The binder covered a largely nonpolar surface of its target, the RNA-binding PUA-like domain-containing protein annotated as rRNA small subunit methyltransferase F, from Thermodesulfobacteriota. The surface combined exposed strand edges with neighbouring loops and short helices. All structures and binding effects described here were computed, not measured.

The target sequence was: MPKKKQVKKIHKEAKWPRVTSFEERDEVLSFWEERFGIPKNAFSGYLLLSTSKNYWLFVEPPEIKPLQGLKVQTVGLLFTRRVSRWLKPTSTALQRFGHLATKNIIDLTPAELDRLRREKKISFSAQIEEGYVILRCEQKVWGCGLYAKESLISFLP

The starting design, a 73-residue minibinder, was: QEVEEDSDDNFVFRLEREGGNVNLSAFLNSSAFSSRAPLKLYFLRVRVDEDDADEALELLRKFFQALAESMRQ

The two are predicted to dock like this:
Amino acid sequence: MPKKKQVKKIHKEAKWPRVTSFEERDEVLSFWEERFGIPKNAFSGYLLLSTSKNYWLFVEPPEIKPLQGLKVQTVGLLFTRRVSRWLKPTSTALQRFGHLATKNIIDLTPAELDRLRREKKISFSAQIEEGYVILRCEQKVWGCGLYAKESLISFLP
Amino acid sequence: QEVEEDSDDNFVFRLEREGGNVNLSAFLNSSAFSSRAPLKLYFLRVRVDEDDADEALELLRKFFQALAESMRQ
Repeated sequence: MPKKKQVKKIHKEAKWPRVTSFEERDEVLSFWEERFGIPKNAFSGYLLLSTSKNYWLFVEPPEIKPLQGLKVQTVGLLFTRRVSRWLKPTSTALQRFGHLATKNIIDLTPAELDRLRREKKISFSAQIEEGYVILRCEQKVWGCGLYAKESLISFLP
Repeated sequence: QEVEEDSDDNFVFRLEREGGNVNLSAFLNSSAFSSRAPLKLYFLRVRVDEDDADEALELLRKFFQALAESMRQ
């Protein structure tokens, strides 16, 4: 499309990710609070942005409009994803905020963590509700897993 | 590919040139903030044509300067 470049700026108008409504933000943060016990105010000062089924957390700027003409490739931290009708925390977000969690944490031995990473799914018994869990080993949050039907599934990177 | 960096007390701005395009990244200058600050929460990467790179960089500088001022409150 070379002829467009001679008359106007050649980059296409870029769209920033949509800023979530209060209700949408509250839904996502309520999931984190209800599932992991992380209070909503832990995320004060951050903007929650949406692209397709992905939610991104970014420091709240004074004004976003000056940048809206630029083609954004990446903004902030991928925080939470919609997977079917569920909300799923990302391993990166758990690595940053998981130390604040009070529930639905699975502590693994190094051997269990190694096996889980290698096999992706292991038999595992725990006294917790089925759903997404925080995988922790030696006091360190490694990322997201799924506990269901006496099995533990890894979503570690 | 050619990589250039410019920084102030709070942020680093990086230009990565690839043919006729430039990737501009802005991210936290680690010396300006606590080492525990989540670096990705301040990260922005945009793509522009090379002819627009200086103008785009100036927009990023102004944006992040305003952000830095608001953070001192």

Binder residues 38 to 47, a loop running into the fourth strand, made backbone hydrogen bonds to target Val59, Lys71, Gln73, Thr74 and Gly76. The binder's second helix rested against target Phe58, Val59, Pro61, Leu67 and Leu70. This design was the first lead, and every variant was made by substitutions in the lead of the moment.

The first variant, aspartate 52 to tyrosine with leucine 60 to isoleucine, was evaluated for binding, and the prediction was unfavorable. Both positions lay in the second helix. Tyr52 leaned on target Ile10, where the aspartate had grazed Lys9, while Ile60 kept only a light touch on target Leu70. The binder shifted, and its Leu41 left target Tyr46 and Leu57, losses that the new contacts apparently did not repay. The starting design remained the lead.

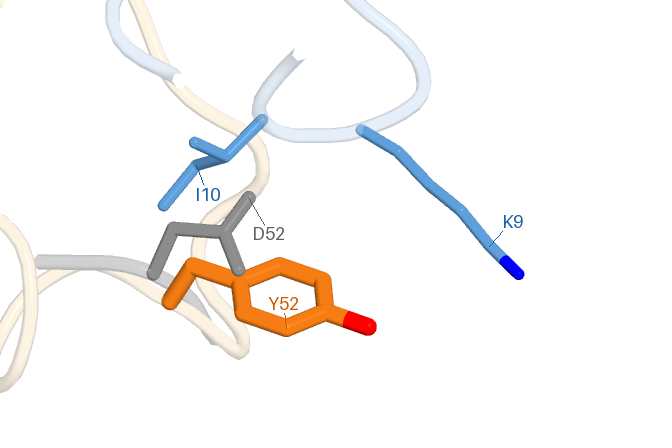
Aspartate 52 to tyrosine near target Lys9 and Ile10, with the old binder laid onto the new pose, the old side chain gray, the new one orange and target residues blue. These views use one predicted model apiece and draw its polar contacts as dashes; the text follows the consensus of the predictions, so the two can differ.

Leucine 41 to alanine with aspartate 49 to proline yielded a binder predicted to grip far less firmly than the current lead. Leu41, in the loop, had nestled against target Tyr46, Leu57 and Leu77, whereas Asp49, in the fourth strand, had no lasting contact. The variant could not be placed reliably on the target, so neither substitution could be singled out, and the pair was dropped.

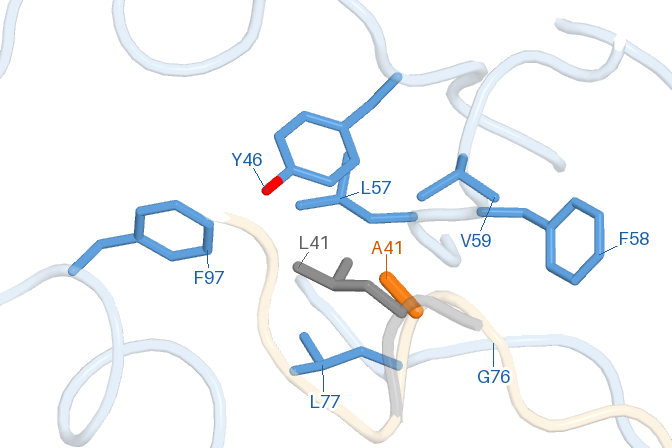
Leucine 41 to alanine, with target Tyr46, Leu57, Val59 and Leu77.

Against the current lead, tyrosine 42 to histidine, arginine 47 to valine and leucine 60 to tyrosine likely lost heavily on binding. Tyr42 had rested on target Val59, Arg47 had lain along target Gln73, and Leu60 had brushed target Leu67 and Leu70. With three interface positions changed and no dependable model of the complex, the cause stayed open. None was kept.

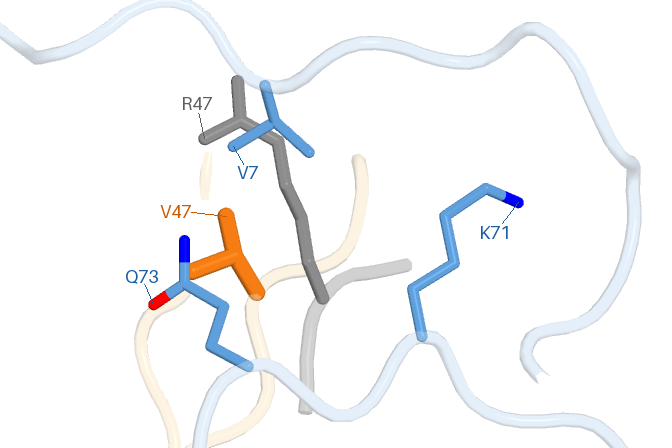
Arginine 47 to valine, with target Lys71 and Gln73.

Carrying tyrosine 42 to serine and alanine 66 to arginine, the design was probably a stronger binder than the current lead. Ser42 only grazed target Phe58 and Val59, but Arg66 reached from the second helix to form a salt bridge with target Glu63. Binder Leu67, Ser70 and Met71 also gained contacts with target Pro61, Pro62 and Val59, respectively. The charge pair and the room freed by the tyrosine may both have helped the helix settle. This variant became the lead.

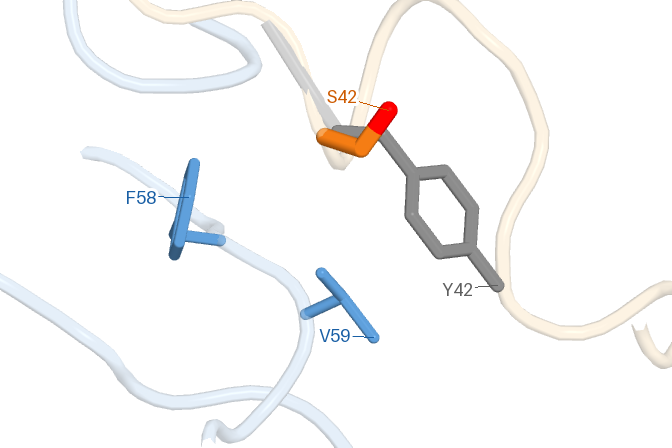
Tyrosine 42 to serine, with target Phe58 and Val59.

Under aspartate 49 to proline, serine 70 to lysine and methionine 71 to isoleucine, the modelled interface became neither stronger nor weaker. Lys70 kept the contact with target Pro62 and added a hydrogen bond to the backbone of target Glu60. Ile71 took over the contact with target Val59, and Pro49 stayed clear of the interface, evidently tolerated here. The lead was unchanged.

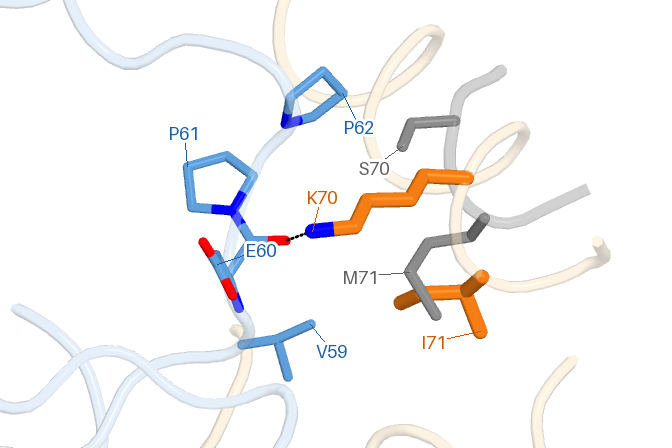
Serine 70 to lysine and methionine 71 to isoleucine, with target Val59, Glu60, Pro61 and Pro62.

Serine 42 to glycine with valine 46 to lysine drew a strongly unfavorable binding prediction. Val46, in the fourth strand, had fitted against target Leu70, Lys71 and Val72. A long, charged lysine plausibly suited that mostly nonpolar spot poorly, and glycine may have loosened the loop. No trustworthy complex emerged, and both were discarded.

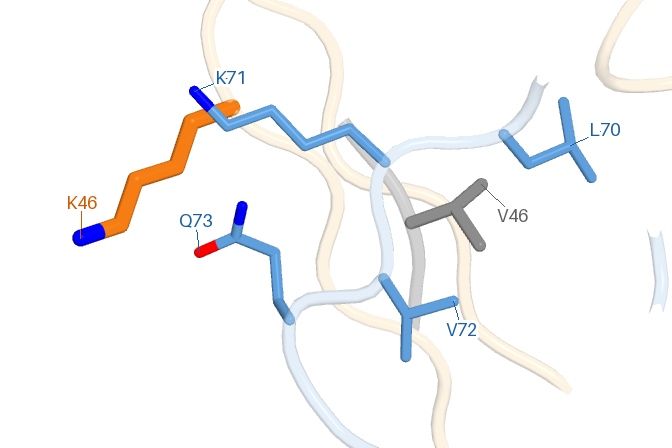
Valine 46 to lysine, laid onto the earlier design's pose, with target Leu70, Lys71, Val72 and Gln73.

Lysine 40 to arginine, aspartate 51 to threonine and alanine 56 to glutamine gave a binder expected to hold on much less firmly. Lys40 had lain against target Leu77, but Arg40 only skimmed Gly76, Leu77 and Thr92, and binder Phe43 lost target Thr74. In the second helix, Gln56 pressed on target Leu70, while Thr51 made no lasting contact. A looser loop may have contributed, although these changes hardly explained so large a drop. The lead stood.

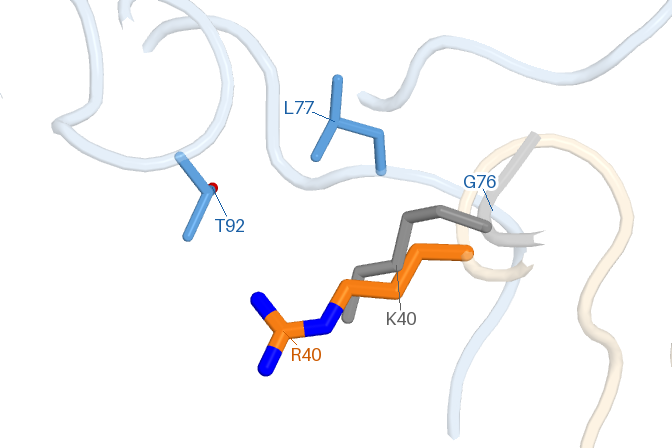
Lysine 40 to arginine, with target Gly76, Leu77 and Thr92.

Serine 35 to aspartate, valine 46 to glutamine and arginine 66 to tyrosine likely lost to the current lead by a wide margin. Ser35, in the first helix, had just reached target Arg96. Tyrosine could not reproduce the salt bridge to target Glu63, and glutamine again put a polar group in place of Val46. The binding mode became uncertain and the variant was dropped. Position 46 seemed to prefer a nonpolar side chain, though it was never changed alone.

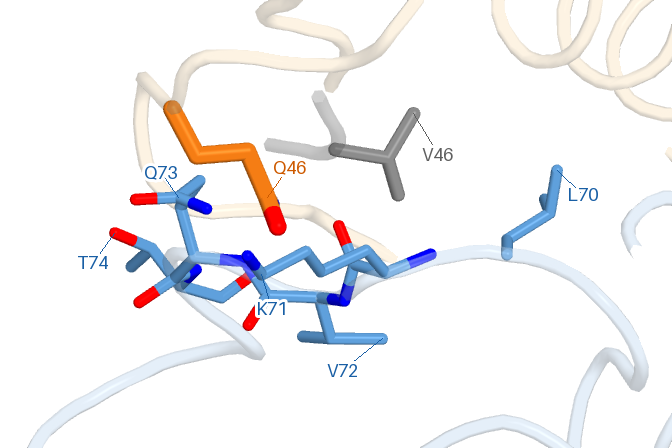
Valine 46 to glutamine, laid onto the earlier design's pose, with target Leu70, Lys71 and Val72.

With leucine 41 to lysine and leucine 59 to valine, the design was probably a much weaker binder. Lysine brought a charge to a position facing target Tyr46, Leu57 and Leu77, while valine shortened a helix side chain that had reached target Leu67 and Leu70. Either could have cost the variant its well-defined placement on the target, and neither was retained.

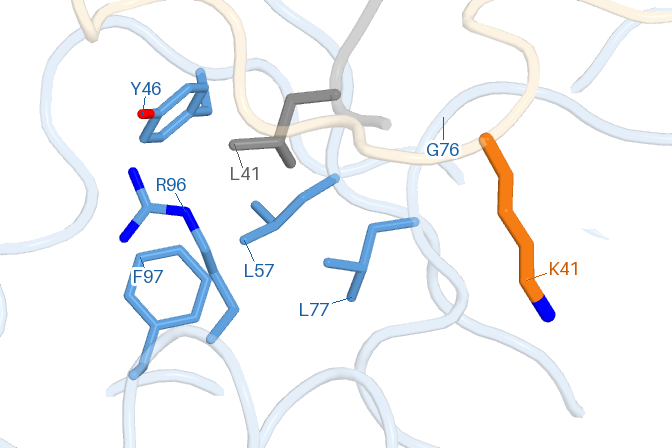
Leucine 41 to lysine, laid onto the earlier design's pose, with target Tyr46, Leu57, Leu77 and Arg96.

Under lysine 40 to glutamate, leucine 44 to isoleucine and serine 70 to lysine, the predicted interface became stronger. Glu40 stayed against target Leu77, and its negative charge plausibly suited the nearby target Arg96. Ile44 kept target Trp16 and exchanged Val75 for Phe58, which binder Leu67 now also touched. Lys70 again hydrogen-bonded to the target Glu60 backbone. The credit could not be divided, and all three entered the lead.

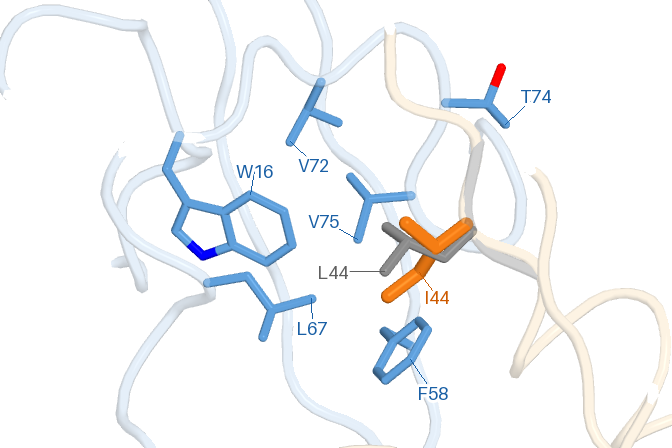
Leucine 44 to isoleucine, with target Trp16, Phe58 and Val75.

For alanine 56 to phenylalanine with arginine 66 to lysine, the computed effect on binding was neutral. Phe56 made fuller contact with target Leu70, but Lys66 lost the salt bridge to target Glu63 and merely brushed Pro62. Binder Ile44 also left target Trp16. Gains and losses may have cancelled, and the lead was kept.

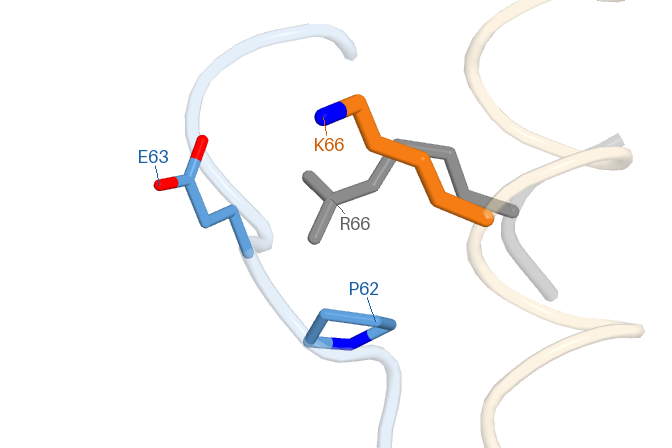
Arginine 66 to lysine, with target Pro62 and Glu63.

Alanine 37 to valine with leucine 67 to alanine yielded a binder predicted to grip less firmly. Val37, in the loop, gained only a glancing contact with target Tyr46. Binder Leu67 had covered target Phe58, Val59 and Pro61, whereas alanine scarcely reached Pro62, and Lys70 lost its hold on target Glu60 and Pro62. Removing that nonpolar bulk probably unseated the end of the helix. The variant was set aside.

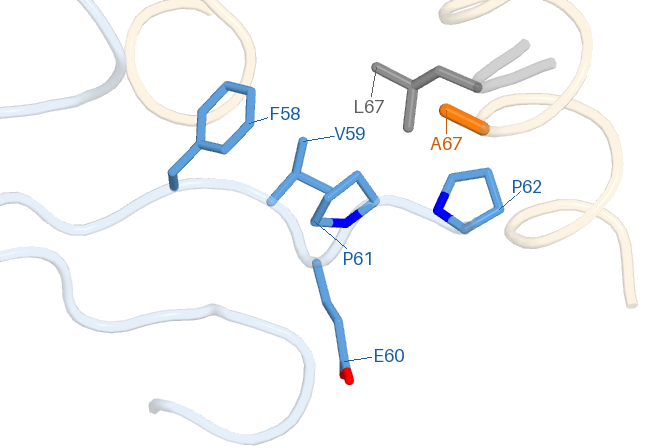
Leucine 67 to alanine, with target Phe58, Val59, Pro61 and Pro62.

Asparagine 23 to histidine with isoleucine 44 back to leucine likely tied with the current lead on binding. His23, in the third strand, gained a hydrogen bond to target Gln73, but binder Arg47 came close to the like-charged target Lys71. Leu44 touched target Trp16 and Val75 as before, suggesting that either isomer could serve there. The lead did not change.

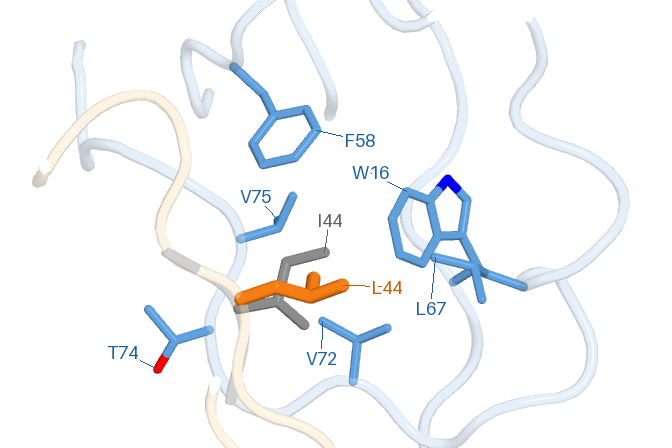
Isoleucine 44 to leucine, with target Trp16, Phe58 and Val75.

Carrying glutamate 40 to tyrosine, serine 42 to alanine and leucine 67 to phenylalanine, the design probably bound far more weakly. Tyr40 lay against target Arg96 instead of Leu77, and the negative charge was gone. Ala42 and Phe67 kept their predecessors' partners around target Phe58 and Val59. Lost charge complementarity or crowding by the rings was possible, but the contacts alone did not account for the decline. None was carried forward.

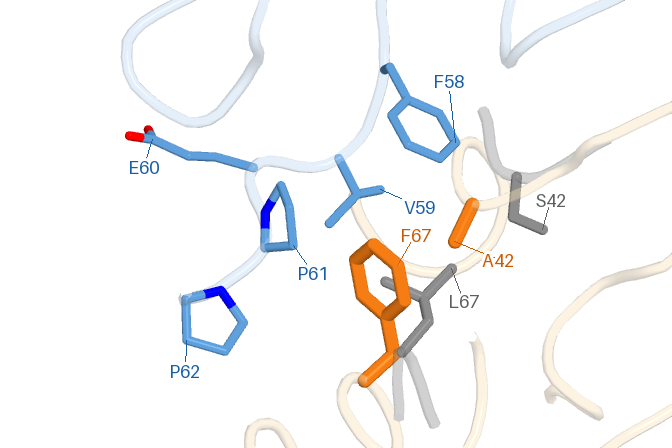
Leucine 67 to phenylalanine and serine 42 to alanine, with target Phe58, Val59 and Pro61.

Under leucine 41 to alanine and aspartate 51 to glycine, the interface was predicted to strengthen. Ala41 gave up target Leu57 and Leu77 but kept Tyr46 and the backbone hydrogen bond to Val59. Binder Ala37 and Pro38 gained contact with target Tyr46, and Pro38 with Leu77 too, as though the smaller side chain let the loop close in. Gly51 made no lasting contact. The same alanine had fared badly alongside Pro49 in the starting design, so its effect seemed to depend on context. This variant became the lead.

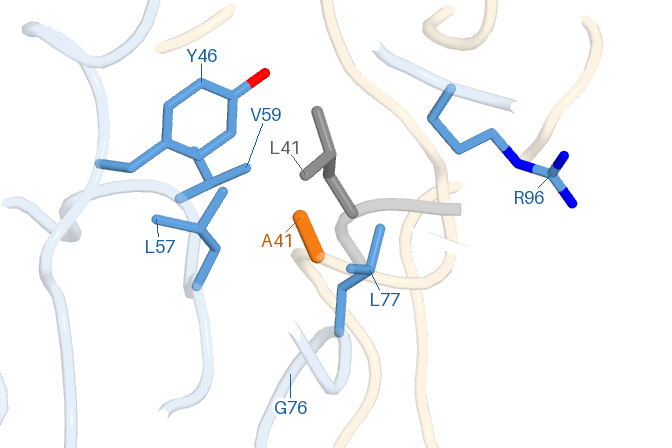
Leucine 41 to alanine, with target Tyr46, Leu57, Val59 and Leu77.

Arginine 14 to valine with serine 31 to glutamate received a neutral binding prediction. These positions, in the second strand and first helix, had no persistent contact with the target before or after, which probably explained the tie. The lead was retained.

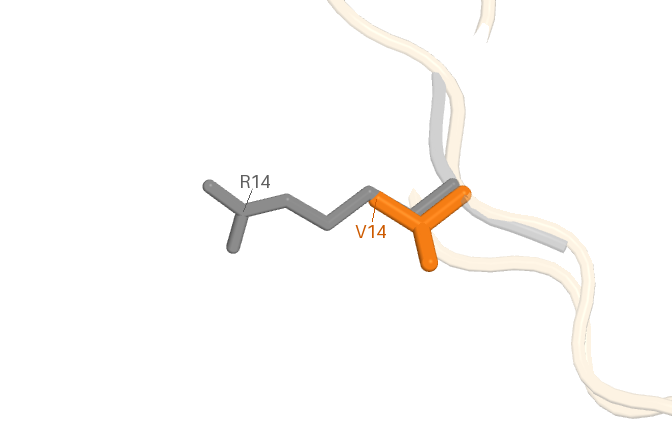
Arginine 14 to valine, with no target residue close enough to draw.

Asparagine 21 to leucine with arginine 36 to proline produced a binder expected to grip far less firmly. Position 21, in the third strand, remained off the interface. Pro36 lost the arginine's light touch on target Tyr46, and binder Pro38 pulled away from target Leu77 and Phe97. A rigid proline at the end of the first helix may have redirected the loop. The pair was dropped.

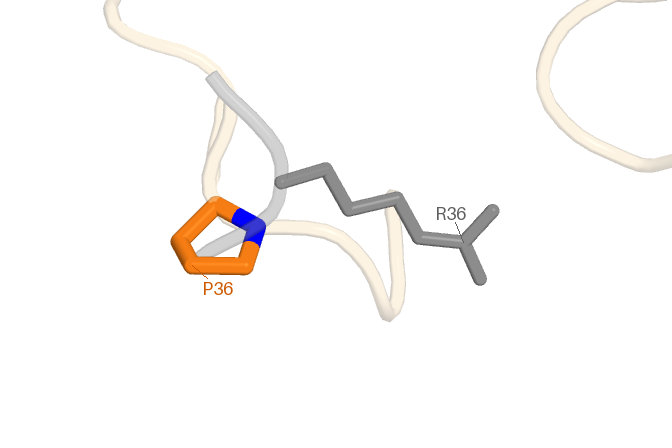
Arginine 36 to proline, with no target residue close enough to draw.

Against the current lead, proline 38 to alanine with methionine 71 to isoleucine likely lost badly on binding. Pro38 had sat among target Tyr46, Leu77, Arg96 and Phe97, but Ala38 held none of them, and position 71 left target Val59. The binder shifted, breaking the backbone hydrogen bond between its Glu40 and target Leu77. Ile71 had been tolerated earlier, so losing the proline's ring was the likelier cause. The lead stayed.

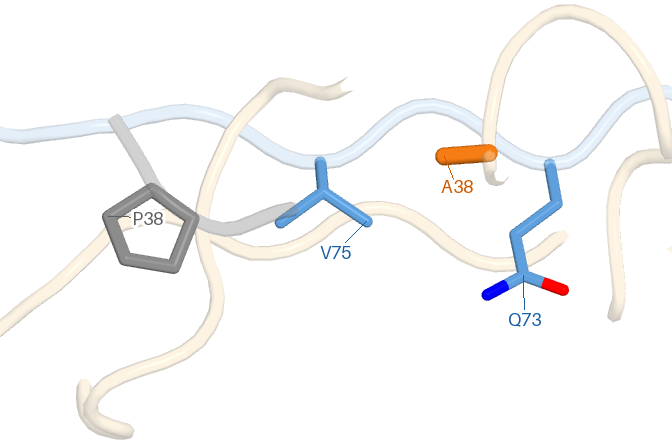
Proline 38 to alanine, with the old binder laid onto the new pose and target Gln73 and Val75 drawn.

With isoleucine 44 to alanine and leucine 59 to proline, the design was probably a far weaker binder. Alanine removed the bulk that had met target Trp16 and Phe58. Proline, replacing a leucine that had grazed target Pro66, Leu67 and Leu70, could well have disrupted the second helix. No credible complex was obtained, and both were discarded.

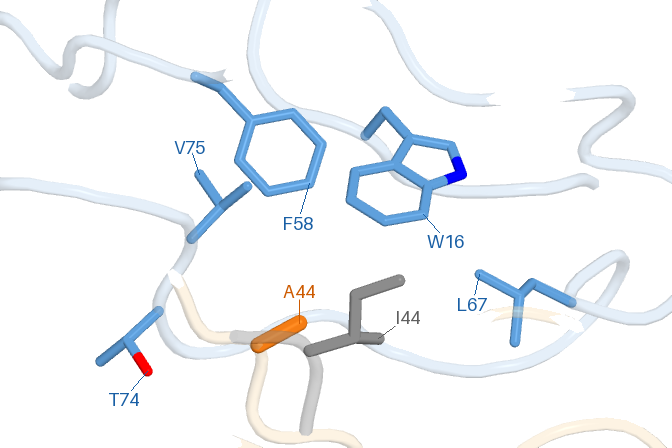
Isoleucine 44 to alanine, with target Trp16, Phe58 and Val75.

The best design overall was therefore the lead that had gained Ala41 and Gly51, on top of Glu40, Ser42, Ile44, Arg66 and Lys70. It was predicted to bind far better than the start, with a confidently modelled interface.

Its sequence was: QEVEEDSDDNFVFRLEREGGNVNLSAFLNSSAFSSRAPLEASFIRVRVDEGDADEALELLRKFFQRLAEKMRQ

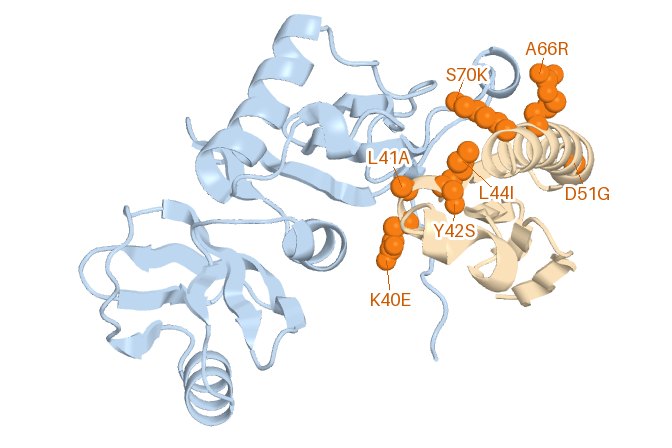
The final complex, with the target pale blue, the binder pale orange and side chains that differ from the start as orange spheres.

The predictions favored a binder whose residues 40 to 47 paired their backbone with target Val59, Lys71, Gln73, Thr74, Gly76 and Leu77, flanked by well-fitted nonpolar side chains. These were proline at 38 against target Tyr46, Leu77 and Phe97, isoleucine or leucine at 44 by target Trp16, and valine at 46 by target Leu70 and Val72. In the helix, binder Phe63, Leu67 and Met71 covered target Phe58, Val59, Pro61 and Leu67. Small residues at 41 and 42 appeared to let the loop and helix approach closely. At the rim, binder Glu40 formed a salt bridge with target Arg96, Arg66 did so with target Glu63, and Lys70 reached the target Glu60 backbone.

The predictions disfavored variants with polar residues at 46, lysine at 41, arginine or tyrosine at 40, alanine at 38, 44 or 67, phenylalanine at 67, or proline at 36 or 59. Because substitutions always came in groups, each of these preferences remained an inference.